One aspartate sits at a crossroads of this site: it lies on a helix of the target, and two separate loops of the binder meet it. The target is the tellurite resistance protein TerB, and the binder is a nanobody, a single antibody domain that reaches out with three loops, CDR1 to CDR3. Structures and outcomes alike are computed, not measured: each ranking reflects how favorably a structure prediction model scores that variant's interface.

Target, TerB: MFKFFKKKTAAAKVTLHKVENRDLMEAIVAGAILIAYADGDCSPEELLKLQDIIESNDNLKHFGSEIGTTIDKYSAMYESGKRIAKMKLMKELADVSADEEQKIEAFIIAIEIADADGEIDEQELAVLKEIGKQFGLNPDSYI
Starting nanobody: DVQLVESGGGLVQPGGSLRLSCAASESIVRIRSMAWYRQGPGEQRELVAVIFISGATLYADSVKGRFTISRDNAKNMVYLLMSNLRPEDTAVYYCNRLFRRPWGQGTQVTVSS

Computed backbone of the complex, before any changes:
Amino acid sequence: MFKFFKKKTAAAKVTLHKVENRDLMEAIVAGAILIAYADGDCSPEELLKLQDIIESNDNLKHFGSEIGTTIDKYSAMYESGKRIAKMKLMKELADVSADEEQKIEAFIIAIEIADADGEIDEQELAVLKEIGKQFGLNPDSYI
Amino acid sequence: DVQLVESGGGLVQPGGSLRLSCAASESIVRIRSMAWYRQGPGEQRELVAVIFISGATLYADSVKGRFTISRDNAKNMVYLLMSNLRPEDTAVYYCNRLFRRPWGQGTQVTVSS
Repeated sequence: MFKFFKKKTAAAKVTLHKVENRDLMEAIVAGAILIAYADGDCSPEELLKLQDIIESNDNLKHFGSEIGTTIDKYSAMYESGKRIAKMKLMKELADVSADEEQKIEAFIIAIEIADADGEIDEQELAVLKEIGKQFGLNPDSYI
Repeated sequence: DVQLVESGGGLVQPGGSLRLSCAASESIVRIRSMAWYRQGPGEQRELVAVIFISGATLYADSVKGRFTISRDNAKNMVYLLMSNLRPEDTAVYYCNRLFRRPWGQGTQVTVSS
């Protein structure tokens, strides 16, 4: 039930704010980048907007300059080879060292970031479903 | 602490060219993605050009085909070659590591007939 997961995610959200888990922050940023590149390209303007959204997120903003470093890493991968970048970022999501509750929280935060950037379109939804598979989740349960 | 100093701005006619330079105090240019930003009068900052550590480049649509970012890792320099300049390109231009703050003083580019 989506409401049940939202309540658990809110509690885990408070818990995550107190935990300095870089791997989970990187997974959330990877998810956001995967969605931003869903149509194959991302402009400098879109990347700058994404940086501002992530740096303003209450669950992530304490990472400070590490957010920009992470966006740089993942966008550089995409600009060097989009197909390979997508594969590698999906693998990082699958390999994240996190429990089920943390994965639910990461997924919800990634959805919130994408929603803040605009309506989630058909291509972005397809990528979101792939992200959910890496975490063992169904996005329809959270939209 | 890395110092980044922009230079090469000035007053230029529409259609003209300028080359901006960014000097780094250490080899950070070699090991990180670098970017040029600009901010026009009363406008939000704009990410204009990126050179990623991989060598890939990315440009704002407004400057594609007219601007070229490059770097010289041996000299710790980043360049922005601006061609066919337009009044809309008037701004203070800033060099930094991609997505890093704060910005330096920048270099003013003014395109006016």

Numbering simply counts along each chain, not by an antibody scheme. The aspartate is the target's D72. In the starting model, S33 in the binder's CDR1 hydrogen-bonds to it, while L98 and F99 in CDR3 pack against it. Around it lie more acids (D41, D52, E55, E79) and a greasy patch that includes the target's P44, L47 and I71. Each step below mutates the baseline, the best design so far.

Problem: R30S and S54V are made together. R30, in CDR1, has no steady contact with the target; S54, in CDR2, hydrogen-bonds to the target's S80. What happens?
Solution: The pair ranks far lower, and the baseline stays. The model settles on no reliable placement, so new contacts cannot be read. Valine's side chain cannot hydrogen-bond, which may cost the link to S80, but R30S has not been ruled out.

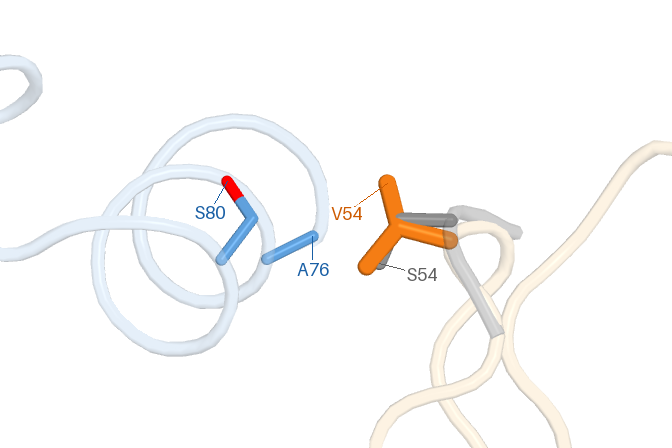
S54V in CDR2 near the target's A76 and S80, with the old side chain gray, the new one orange and the target's residues blue. Each close-up shows one of several predicted models, with close polar atoms joined by dashes; the description keeps to bonds found in a majority of the models.

Problem: F52Y and F99L come next. F52, in CDR2, packs on the target's S75, A76 and E79. F99, in CDR3, packs on L47, Q51, G68, I71 and D72, and its backbone hydrogen-bonds to Q51. Can both rings be changed?
Solution: In silico the double mutant underperforms badly, so neither change is kept. No trustworthy pose emerges. Tyrosine adds a polar hydroxyl and leucine removes a ring; either could matter, and the pair cannot say which.

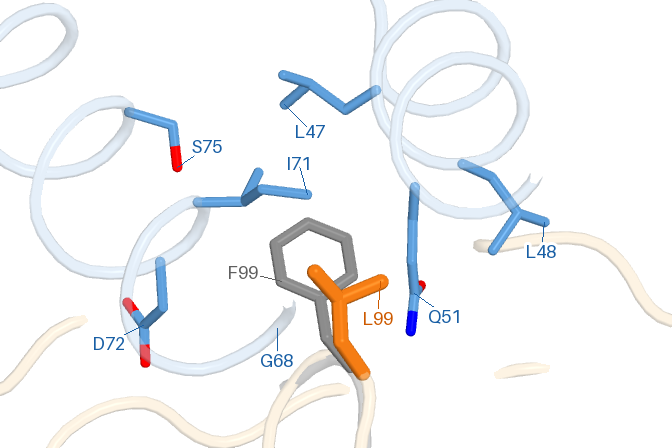
F99L, laid onto the earlier design's pose, with the target's L47, L48, Q51, G68, I71, D72 and S75.

Problem: A56T stands alone. A56, in CDR2, packs on the target's E79. Does a slightly larger, polar side chain suit this spot?
Solution: It is predicted to be very harmful, and alanine stays. The binder's placement becomes uncertain, and the contacts do not explain why so modest a change costs so much.

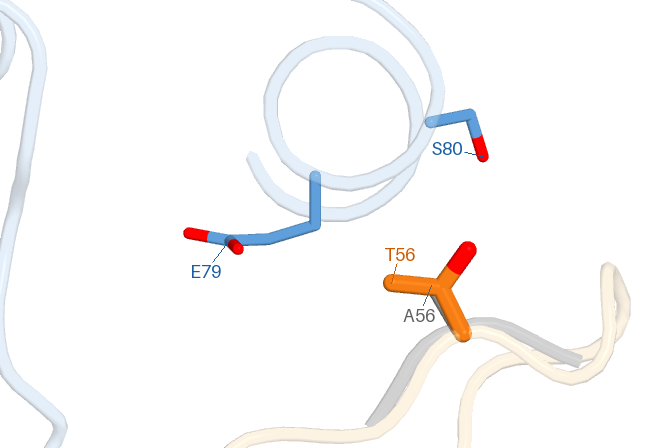
A56T, laid onto the earlier design's pose, beside the target's E79 and S80.

Problem: A56G and L98M are paired. A56 packs on E79, and L98, in CDR3, packs on D72. One side chain disappears; the other stays nonpolar but becomes more flexible. How does the pair fare?
Solution: It falls far below the baseline, which is unchanged. Again there is no dependable pose. Glycine has no side chain to pack on E79, a possible part of the loss, though L98M may share the blame.

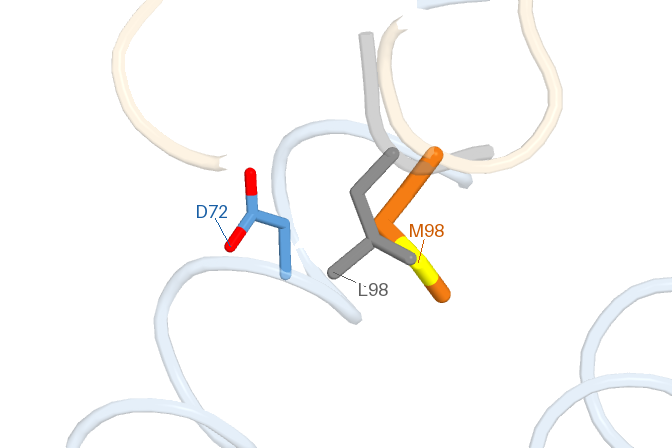
L98M, laid onto the earlier design's pose, beside the target's D72.

Problem: L58V trims a CDR2 side chain that packs on the target's P44 and E79. Is valine an adequate stand-in?
Solution: No: the mutation ranks far lower, and L58 remains. The model cannot place the variant with confidence. Valine is equally greasy but smaller, so it may cover P44 less well.

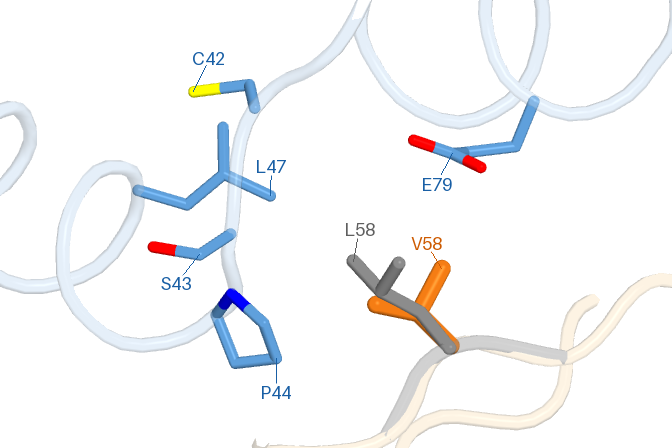
L58V, laid onto the earlier design's pose, with the target's C42, S43, P44, L47 and E79.

Problem: A56T returns, now with L58K. A56 packs on E79; L58 packs on P44 and E79. What does a positive charge do here?
Solution: The pair outperforms the baseline in silico, and both mutations carry forward. K58 forms salt bridges with D41 and E79, hydrogen-bonds to the backbone of C42, and packs on S43, P44 and E79. T56 only grazes E79, and S54 loses its hydrogen bond to S80. The likely reason is lysine's charge between two acids, although L58K is never tested alone.

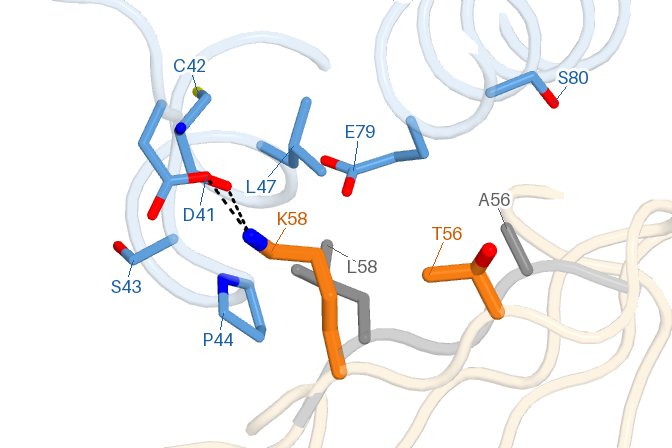
L58K and A56T with the target's D41, C42, S43, P44, L47, E79 and S80.

Problem: T56Y and R101K are made on the new baseline. T56 makes only slight contact with E79, while R101, in CDR3, forms salt bridges with the target's D52 and E55. Is one positive residue as good as another?
Solution: This step ranks far lower, and the baseline holds. No firm pose is available to compare. Lysine keeps the positive charge, so loss of charge is not the explanation; the bulky tyrosine may be involved, but the pair leaves this open.

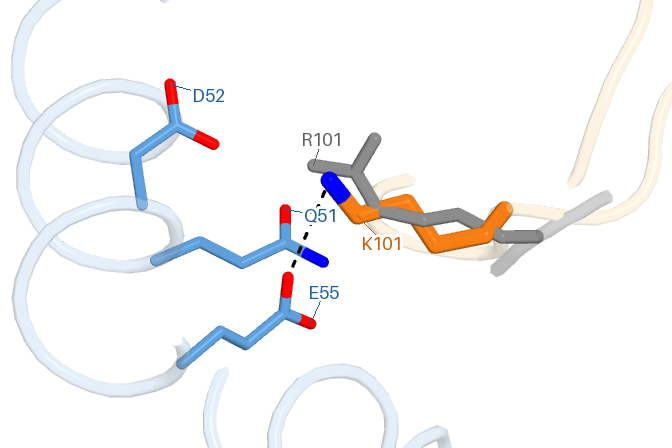
R101K with the target's Q51, D52 and E55.

Problem: T56I and K58L make this stretch of CDR2 greasier. T56 hardly touches E79; K58 holds D41 and E79 through salt bridges, hydrogen-bonds to the backbone of C42, and packs on S43, P44 and E79. Can grease replace charge?
Solution: The change is predicted to be severely harmful and is dropped. The binder shifts to a different pose, in which L58 packs on the target's I108 and I56 has no steady contact. Leucine cannot form lysine's salt bridges, which may loosen the hold on the original site.

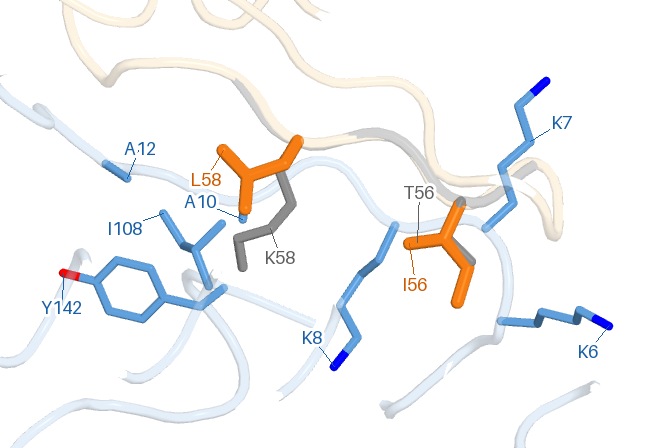
K58L and T56I, with the old binder laid onto the new pose, near the target's K6, K7, K8, A10, A12, I108 and Y142.

Problem: F99L is now tried by itself. F99 packs on L47, Q51, G68, I71 and D72, with a backbone hydrogen bond to Q51. Does leucine suffice?
Solution: Not on this baseline: it ranks far lower, and F99 stays. The pose is again unreliable. Losing the larger aromatic surface could matter, but the contacts cannot confirm it.

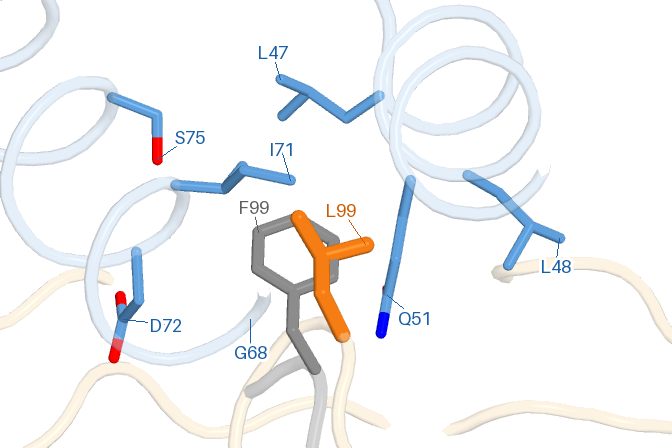
F99L with the target's L47, L48, Q51, G68, I71, D72 and S75.

Problem: T56H is joined by Y59L, also in CDR2. T56 brushes E79, and Y59 brushes P44. Would a histidine facing an acid help?
Solution: The pair ranks lower, by a clear but less drastic margin, and is not kept. H56 does gain a hydrogen bond to E79 and packs on it, L59 still only skims P44, and K58 no longer packs on S43. The added contact does not bring a better ranking, and the contacts do not show why.

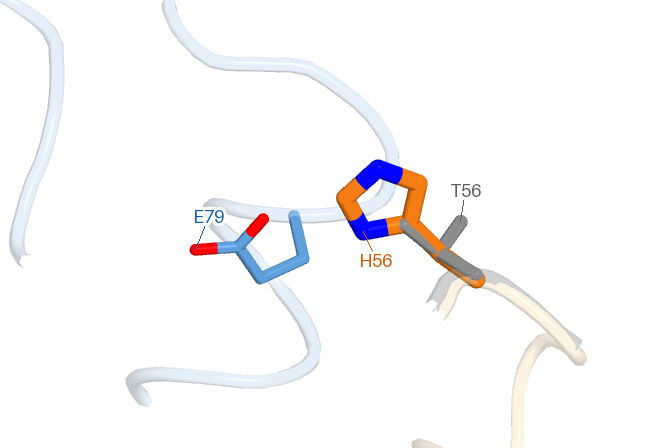
T56H beside the target's E79.

Problem: F52L isolates a ring that packs on S75, A76 and E79. Is a nonpolar side chain enough?
Solution: Leucine underperforms by a wide margin in silico, so F52 stays. No confident placement results. Both residues are greasy, which suggests that the aromatic ring itself matters here.

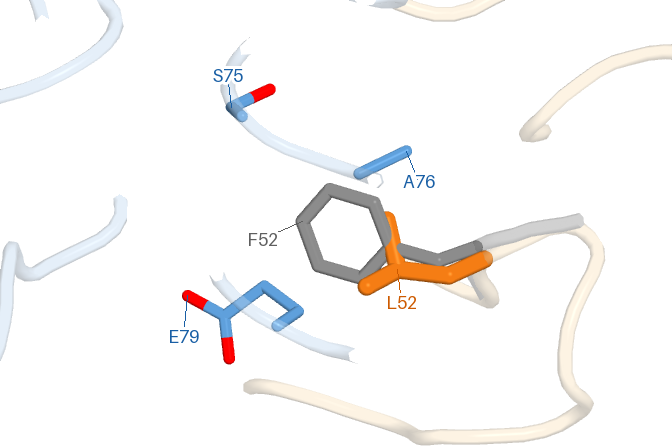
F52L, laid onto the earlier design's pose, with the target's S75, A76 and E79.

Problem: R32N alters CDR1, where R32 makes only passing contact with D72. Does swapping a charged side chain for a shorter, neutral one cost anything?
Solution: It is predicted to be helpful, and N32 joins the baseline. N32 itself has no steady contact. Elsewhere, R100 in CDR3 now packs on T69, while K58 loses its packing on S43. The shorter side chain may leave R100 more room, but these small shifts explain little.

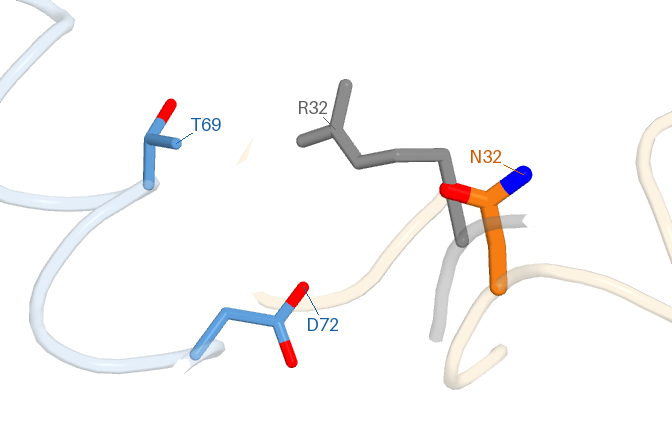
R32N with the target's T69 and D72.

Problem: K58E and L98N are combined. K58 forms salt bridges with D41 and E79, hydrogen-bonds to the backbone of C42, and packs on P44 and E79; L98 packs on D72. What if the charge is reversed?
Solution: The ranking drops sharply, and both old residues stay. The model offers no clear pose. Glutamate would face D41 and E79 with like charge, a plausible cause, though the polar asparagine at 98 may also hurt.

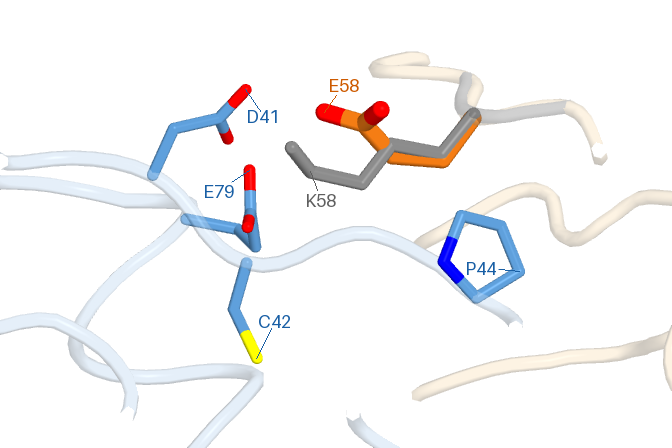
K58E, laid onto the earlier design's pose, with the target's D41, C42, P44 and E79.

Problem: F99L is tried once more, now alongside N32. F99 packs on L47, Q51, G68, I71 and D72 and hydrogen-bonds to Q51 through its backbone. Does the new setting matter?
Solution: This time the mutation ranks higher, and L99 carries forward. It packs on L48, Q51, G68 and I71 and keeps the backbone bond to Q51. V50 now packs on P44, and S54 hydrogen-bonds to the backbone of E79. Leucine suits a greasy surface, but the contacts do not reveal why it needs this background.

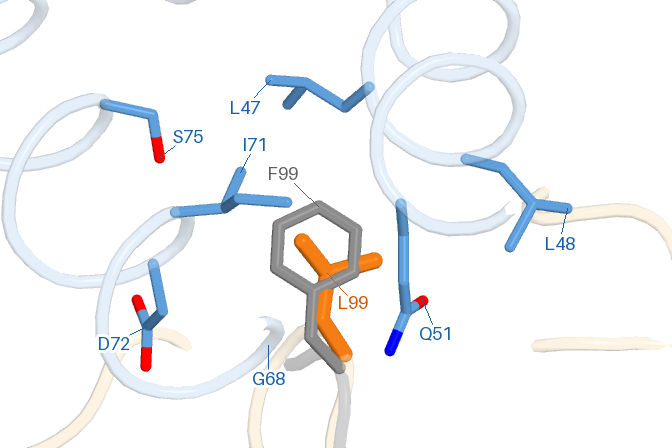
F99L with the target's L47, L48, Q51, G68, I71, D72 and S75.

Problem: L98F puts a ring where leucine packs on D72. Is a larger greasy residue better?
Solution: It ranks far lower, and L98 stays. F98 packs on the target's L47 as well as D72, T56 hydrogen-bonds to the backbone of E79, and R101 gains a salt bridge with D52. Against that, the binder's L47 stops packing on the target's L48, and S54 loses its bond to E79. The ring's bulk may disturb its neighbors, but the contact changes are mixed.

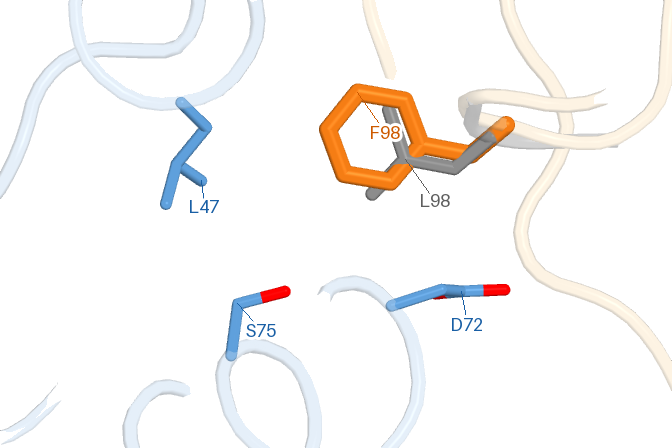
L98F with the target's L47, D72 and S75.

Problem: L98P tests the same position, where leucine packs on D72. Can proline serve?
Solution: Proline is predicted to be strongly harmful, and the baseline is unchanged. The pose cannot be trusted. Proline restricts the backbone, which may keep CDR3 from its usual shape.

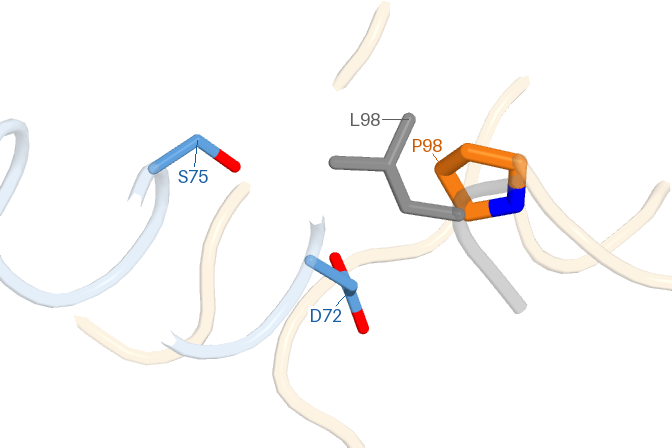
L98P with the target's D72 and S75.

Problem: F52A and R101S strip down two contacts. F52 packs on S75 and E79, and R101 forms a salt bridge with E55. Can the interface spare them?
Solution: The double mutant ranks far below the baseline and is rejected. No reliable pose remains. Alanine lacks the ring and serine lacks the positive charge; either loss may contribute, and they are not separated.

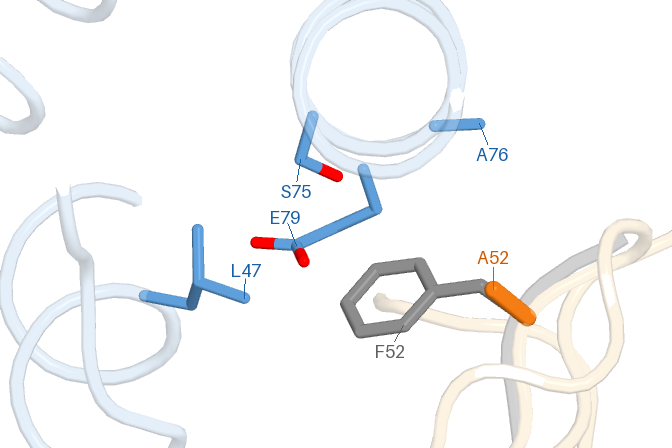
F52A, laid onto the earlier design's pose, with the target's L47, S75, A76 and E79.

The best design overall therefore carries R32N, A56T, L58K and F99L, and it ranks far higher in silico than the starting nanobody.

Best design: DVQLVESGGGLVQPGGSLRLSCAASESIVRINSMAWYRQGPGEQRELVAVIFISGTTKYADSVKGRFTISRDNAKNMVYLLMSNLRPEDTAVYYCNRLLRRPWGQGTQVTVSS

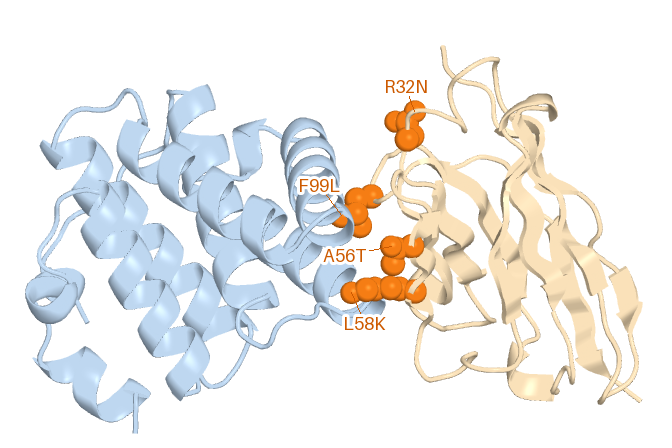
The whole final complex, with the target pale blue, the binder pale orange and the side chains that differ from the start shown as orange spheres.

What does this target want from a binder? The predictions favor positive charge against its acids: K58 facing D41 and E79, R101 facing E55, and R100 facing D72, although R100 is never mutated. Avoid an acid at 58, with the caution that K58E came with a second change. At 52 they favor an aromatic ring: leucine alone fails, and tyrosine and alanine fail in pairs. At 98 they favor leucine, since phenylalanine and proline each fail alone. At 99 a greasy side chain suits the patch around L48 and I71, but leucine helps only once N32 is present. At 56, threonine fails alone yet works beside K58, so neighboring residues are best judged together. Small polar residues also have a place: S33 hydrogen-bonds to D72, and S54 to the backbone of E79. Whether any of these designs really binds remains unknown.